Q: What surface does this nanobody cover? Its target is a DUF3107 domain-containing protein from Canibacter zhoujuaniae.

Target sequence: MEIRVGIRNNPSVISFESSESAAAIKDQLTSALNSGEKVVSLKDDKGREIVIVVEAITHIEIGADQPRKVGFIN

Starting nanobody: QVQLVESGGGSVQAGGSLRLSCAASGYVSLIYVLGWFRQAPGKEREGVAALNTRSGSTYYADSVKGRFTVSLDNAKNTVYLQMNSLKPEDTALYYCAASVFNADDPLDPSEYQYWGQGTQVTVSA

Co-folded model of the target and the binder:
Amino acid sequence: MEIRVGIRNNPSVISFESSESAAAIKDQLTSALNSGEKVVSLKDDKGREIVIVVEAITHIEIGADQPRKVGFIN
Amino acid sequence: QVQLVESGGGSVQAGGSLRLSCAASGYVSLIYVLGWFRQAPGKEREGVAALNTRSGSTYYADSVKGRFTVSLDNAKNTVYLQMNSLKPEDTALYYCAASVFNADDPLDPSEYQYWGQGTQVTVSA
């Protein structure tokens, strides 16, 4: 499942794969937001920790399909 | 944290109009989708209208299409629900809700993580 996080003043989106369910990821993110923490920590499917500054987040997308092929590039 | 405060509820005769407001505060830049929901006594909460803050797309329940309009004032972090041609069946507690994630079904209450306290709308015959 792909997680994409937009960052303020950064045209690049942070993107990573997660093996957790969409519900579990949403719970982790909202728990961090509600606790007033300044950072949120997530794990990708390789066990790497992704640490994101909450105030820098512009948007979060969960479960977005990866384009398999678009035919116009590469 | 995201906080939502509704206002503008009240009593009106059938055929009348009301405008609900929902002021958002806290991490408002994270809000992806804003929705209006309602719950009448003894009924389940149902989606009324929603707005995707990134695309500007709007969504309406069939029962309110053509009568209700959702809009957003980004400068005030406030979403509005203009309710026209009100019917007694529109009587309910109206809630503002926010999702910090994309929503596959913007009218499904399970898509939303933050909720206001609700504002009562009563439409008399």

A: It covers a helical face running from target K26 to N34, a short helix at V54 and E55, and a strand from T58 to I62. Numbering is sequential along each chain, with no antibody scheme. Every structure and outcome here is computed, and no affinity is measured.

Q: The first round is V100G/N102L, in CDR3. V100 grazes target T30, L33 and I60, while N102 lies against target E61 and hydrogen-bonds to the I62 backbone.

A: The variant is predicted to bind far worse, with no reliable placement on the target. Glycine may loosen the loop, and leucine's side chain cannot hydrogen-bond, but either edit could be responsible.

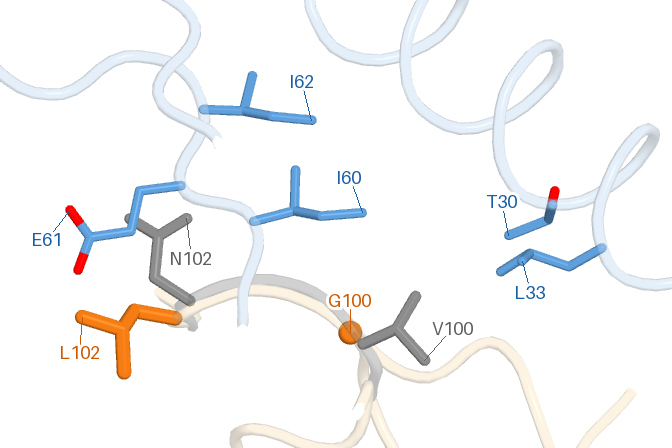
V100G/N102L overlaid on the earlier pose near target T30, L33 and I60 to I62, with old side chains gray, new ones orange and target residues blue. Dashes in these pictures mark polar contacts in a single prediction; the description keeps to bonds found in a majority of the models.

Q: What about Y27F/L30I in CDR1? Y27 rests on target L33 and V54, and L30 on target L33, I57 and T58.

A: This is a better predicted binder and becomes the working design. F27 keeps target L33, and I30 keeps target L33 and I57, though binder F101 loses target T30. The pair may fit this hydrophobic patch better, but neither edit can be credited alone.

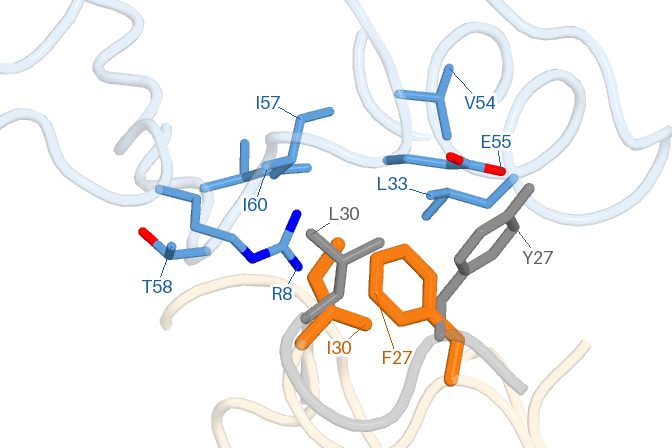
Y27F/L30I beside target L33, V54, I57 and T58.

Q: And D104A? This CDR3 aspartate has no lasting target contact.

A: Predicted binding is about the same, so D104 stays. Alanine makes no steady contact either, suggesting this charge matters little.

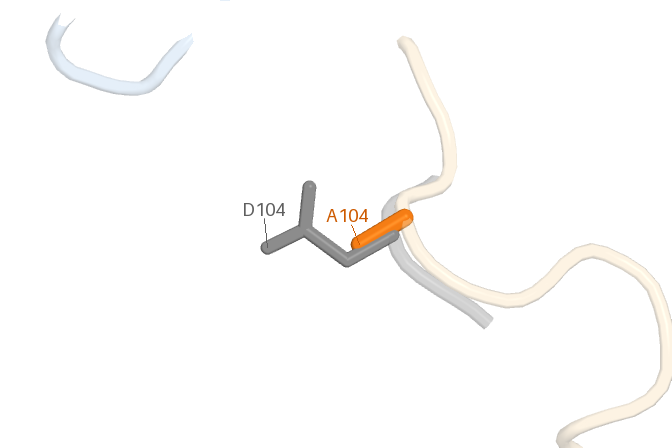
D104A, with no target residue near enough to draw.

Q: Next is F27Y/I30V. Both old residues touch target L33, and I30 also reaches target I57.

A: It underperforms the working design in silico. Y27 adds hydrogen bonds to the backbone of target V54 and E55, but the smaller V30 loses target L33. Lost hydrophobic contact may outweigh the new bonds.

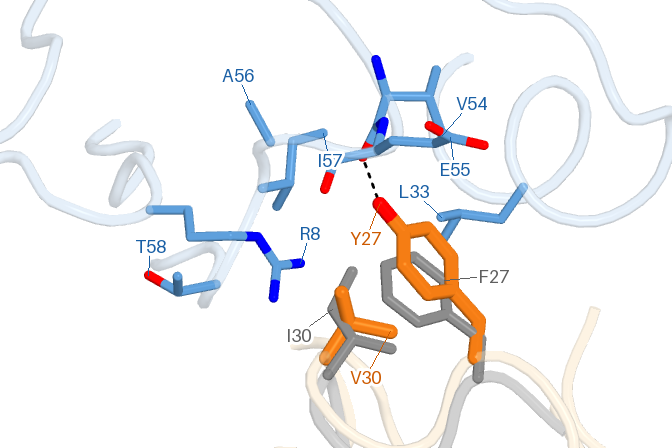
F27Y/I30V near target L33, V54, E55 and I57.

Q: How does Y32L/Q113D fare? Y32 in CDR1 touches and hydrogen-bonds to target E61, and Q113 in CDR3 leans on target T30.

A: It is expected to be a much weaker binder, and no dependable pose emerges. Leucine lacks the ring and hydroxyl, while aspartate is shorter and charged. Both changes could hurt.

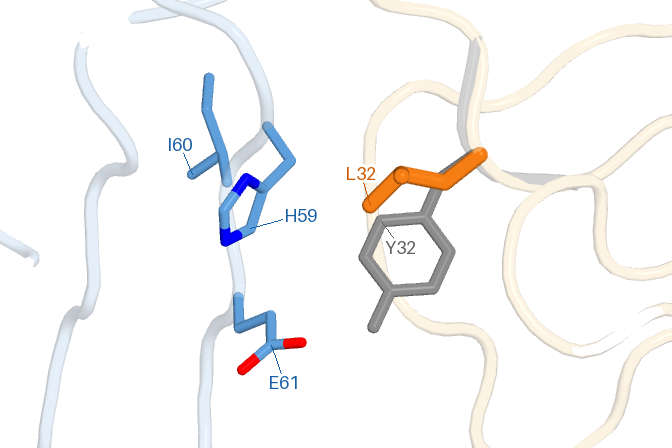
Y32L superimposed on the earlier pose beside target H59, I60 and E61.

Q: And Y32F alone, at that same contact with target E61?

A: It is a far poorer predicted binder, with an uncertain placement. Only the hydroxyl is removed, which suggests that its hydrogen bond to target E61 is central.

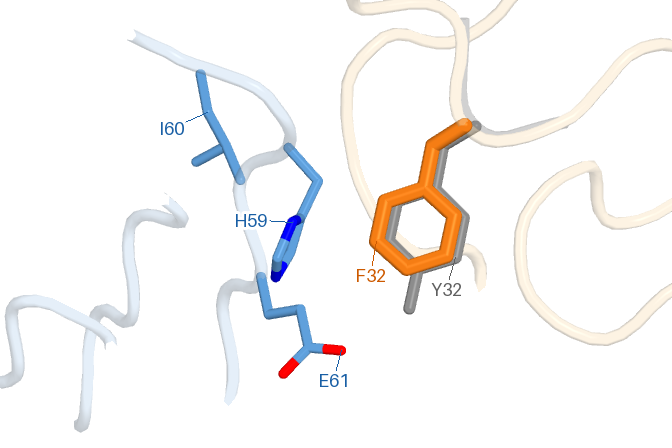
Y32F beside target H59, I60 and E61.

Q: What does N52D do? N52, in CDR2, makes no steady contact with the target.

A: It outperforms the working design in silico and replaces it. D52 has no steady contact either, so the contacts do not explain the gain.

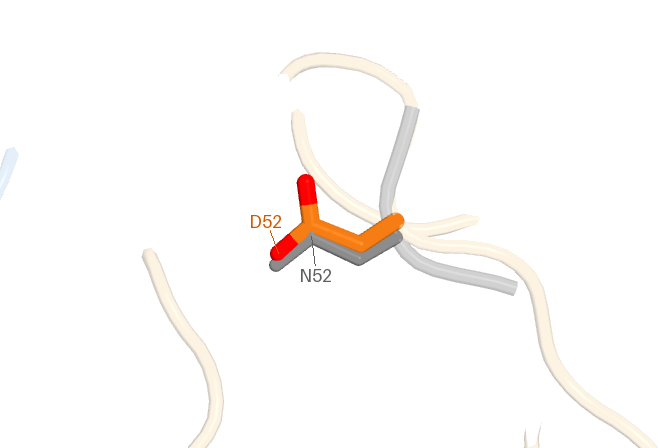
N52D, with no target residue within drawing distance.

Q: Now F101R. This CDR3 ring sits against target K26, L29, I60 and I62.

A: Predicted binding is much worse, and the nanobody finds no convincing pose. Arginine probably fits poorly because it brings a positive charge among hydrophobic side chains and beside a lysine.

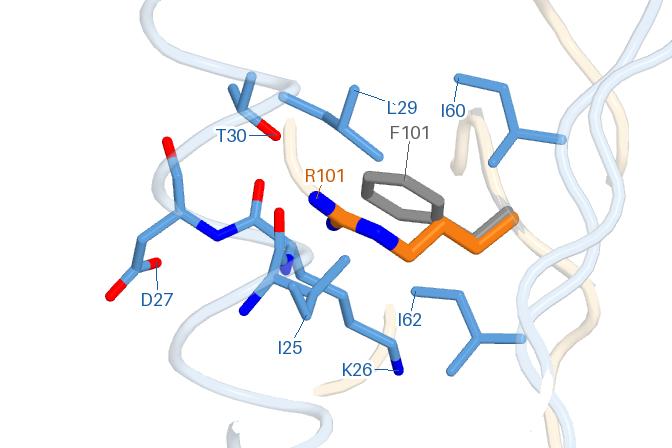
F101R overlaid on the earlier pose among target K26, L29, I60 and I62.

Q: What about Q113S, where glutamine leans on target T30?

A: The variant is expected to be a weaker binder. Serine only brushes target T30, and binder V100 loses its packing on target L33. Glutamine's length probably helps seat CDR3 against the helix.

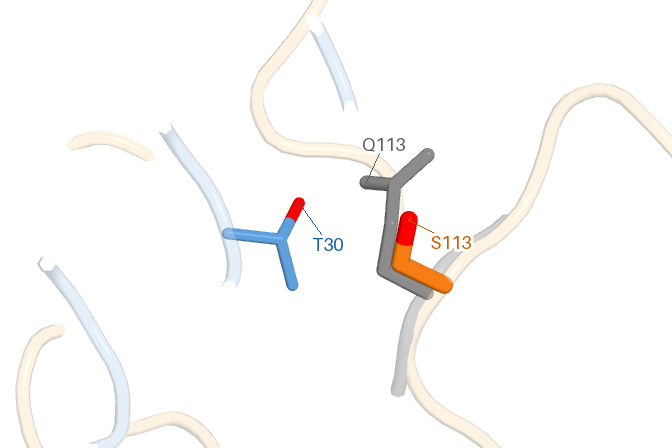
Q113S beside target T30.

Q: Then F27S/F101W. F27 covers target L33 and V54, and F101 meets target K26, L29, I60 and I62.

A: It underperforms badly in silico, without a trustworthy pose. Serine gives up a hydrophobic ring and tryptophan may crowd its site, though their effects cannot be separated.

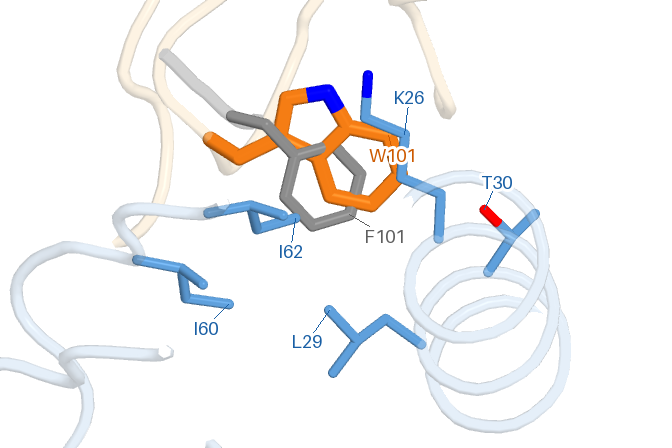
F101W among target K26, L29, T30, I60 and I62.

Q: And E111W? E111, in CDR3, forms a salt bridge with target K26.

A: This is predicted to bind far worse, with no well-defined placement. Losing the charge pair is a likely cause, and tryptophan's bulk may add to it.

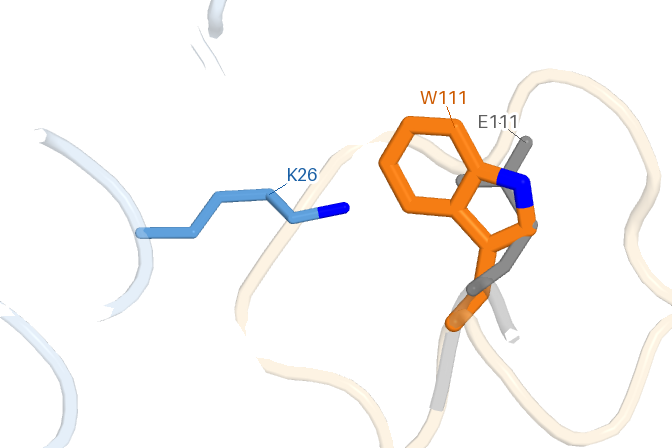
E111W beside target K26.

Q: How about F27Y/Y32N? F27 rests on target L33 and V54. Y32 lies along target H59, I60 and E61, hydrogen-bonding to E61.

A: It is a much poorer predicted binder. Y27 shifts to a hydrogen bond with target E55, while N32 only grazes target I60. Binder N102 loses its packing on target E61, which now pairs with binder R54. Asparagine seems too short to replace tyrosine, although Y27 may contribute.

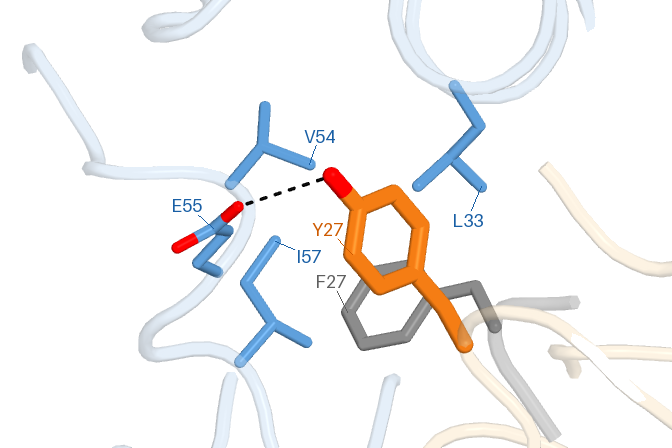
F27Y near target L33, V54, E55 and I57.

Q: What happens with V100I? At this point V100 sits against target L33.

A: It is expected to be a stronger binder and becomes the working design. I100 only lightly touches target T30, L33 and I60, so the contacts offer no clear explanation. A larger side chain that keeps valine's branching near the backbone may support the loop.

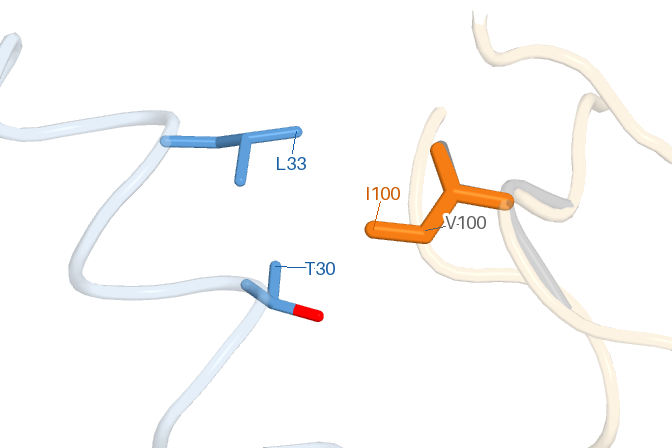
V100I near target T30 and L33.

Q: And Y32L/S99A? Y32 spans target H59 to E61 with its hydrogen bond, while S99 in CDR3 has no stable target contact.

A: The pair is predicted to bind much worse. L32 merely brushes target H59 and I60, and A99 stays out of contact. Binder R54 trades its hydrogen bond to target H59 for a salt bridge with E61, and binder E111 loses target K26. Given Y32F, losing the tyrosine is the likelier cause.

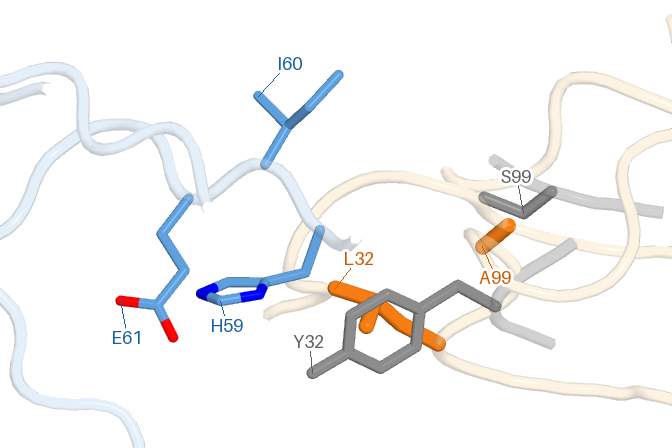
Y32L/S99A near target H59, I60 and E61.

Q: What about I100K, where isoleucine lightly touches target T30, L33 and I60?

A: It is expected to be a far weaker binder, with no credible pose. Lysine's charge is probably unwelcome in these largely nonpolar surroundings.

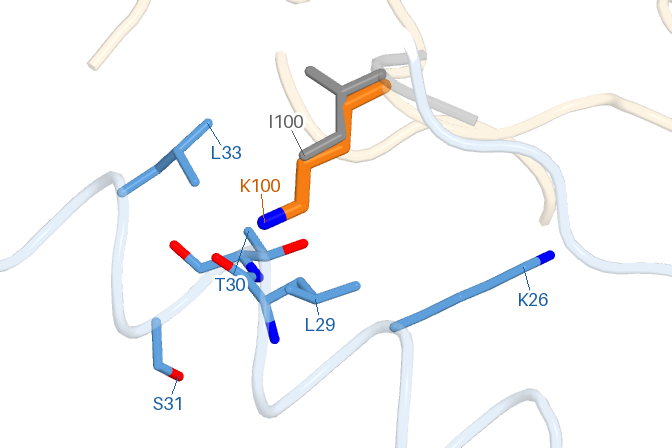
I100K superimposed on the earlier pose near target K26, L29, T30 and L33.

Q: And I100L, starting from those same light contacts?

A: It underperforms in silico, so I100 stays. Leucine grazes the same three target residues, which suggests that the position of the branch matters as well as hydrophobicity.

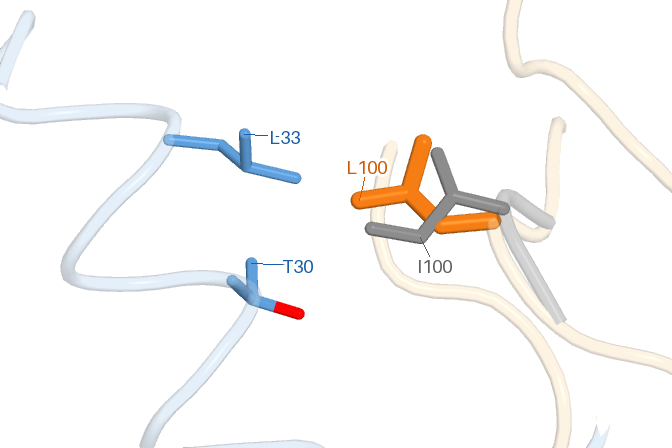
I100L near target T30 and L33.

Q: Which design is best overall?

A: The one carrying Y27F/L30I/N52D/V100I. It is predicted to bind far better than the start, though its modelled interface is only moderately confident.

Final sequence: QVQLVESGGGSVQAGGSLRLSCAASGFVSIIYVLGWFRQAPGKEREGVAALDTRSGSTYYADSVKGRFTVSLDNAKNTVYLQMNSLKPEDTALYYCAASIFNADDPLDPSEYQYWGQGTQVTVSA

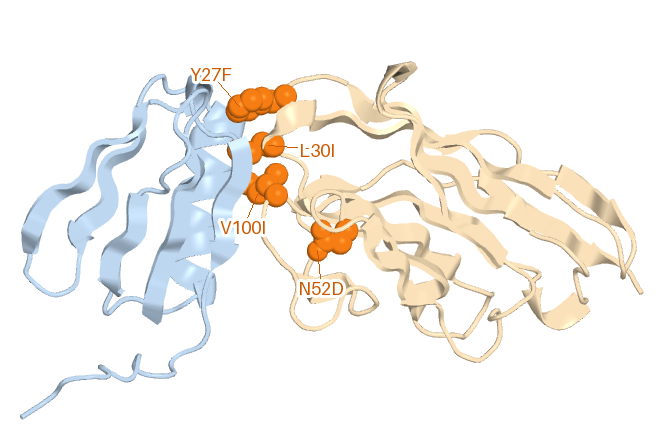
The final complex, with the target pale blue, the binder pale orange and side chains that differ from the start as orange spheres.

Q: So what does this target want from a binder?

A: The predictions favor hydrophobic packing flanked by specific polar contacts. Binder F27 and I30 together cover target L33, V54 and I57, and F101 sits against target L29, I60 and I62. Binder Y32 needs its hydroxyl for target E61, E111 supplies a negative charge for target K26, and Q113 has the length to reach target T30. Binder N102 bonds to the target I62 backbone, though no edit tests it alone. Isoleucine is preferred at binder position 100 and aspartate at 52, for reasons the contacts leave open.

The predictions argue against replacing binder Y32 or E111, shortening Q113, or putting positive charge at binder positions 100 and 101. Extra hydrogen bonds are no guarantee either, as both variants that restore binder Y27 gain them and still fare worse.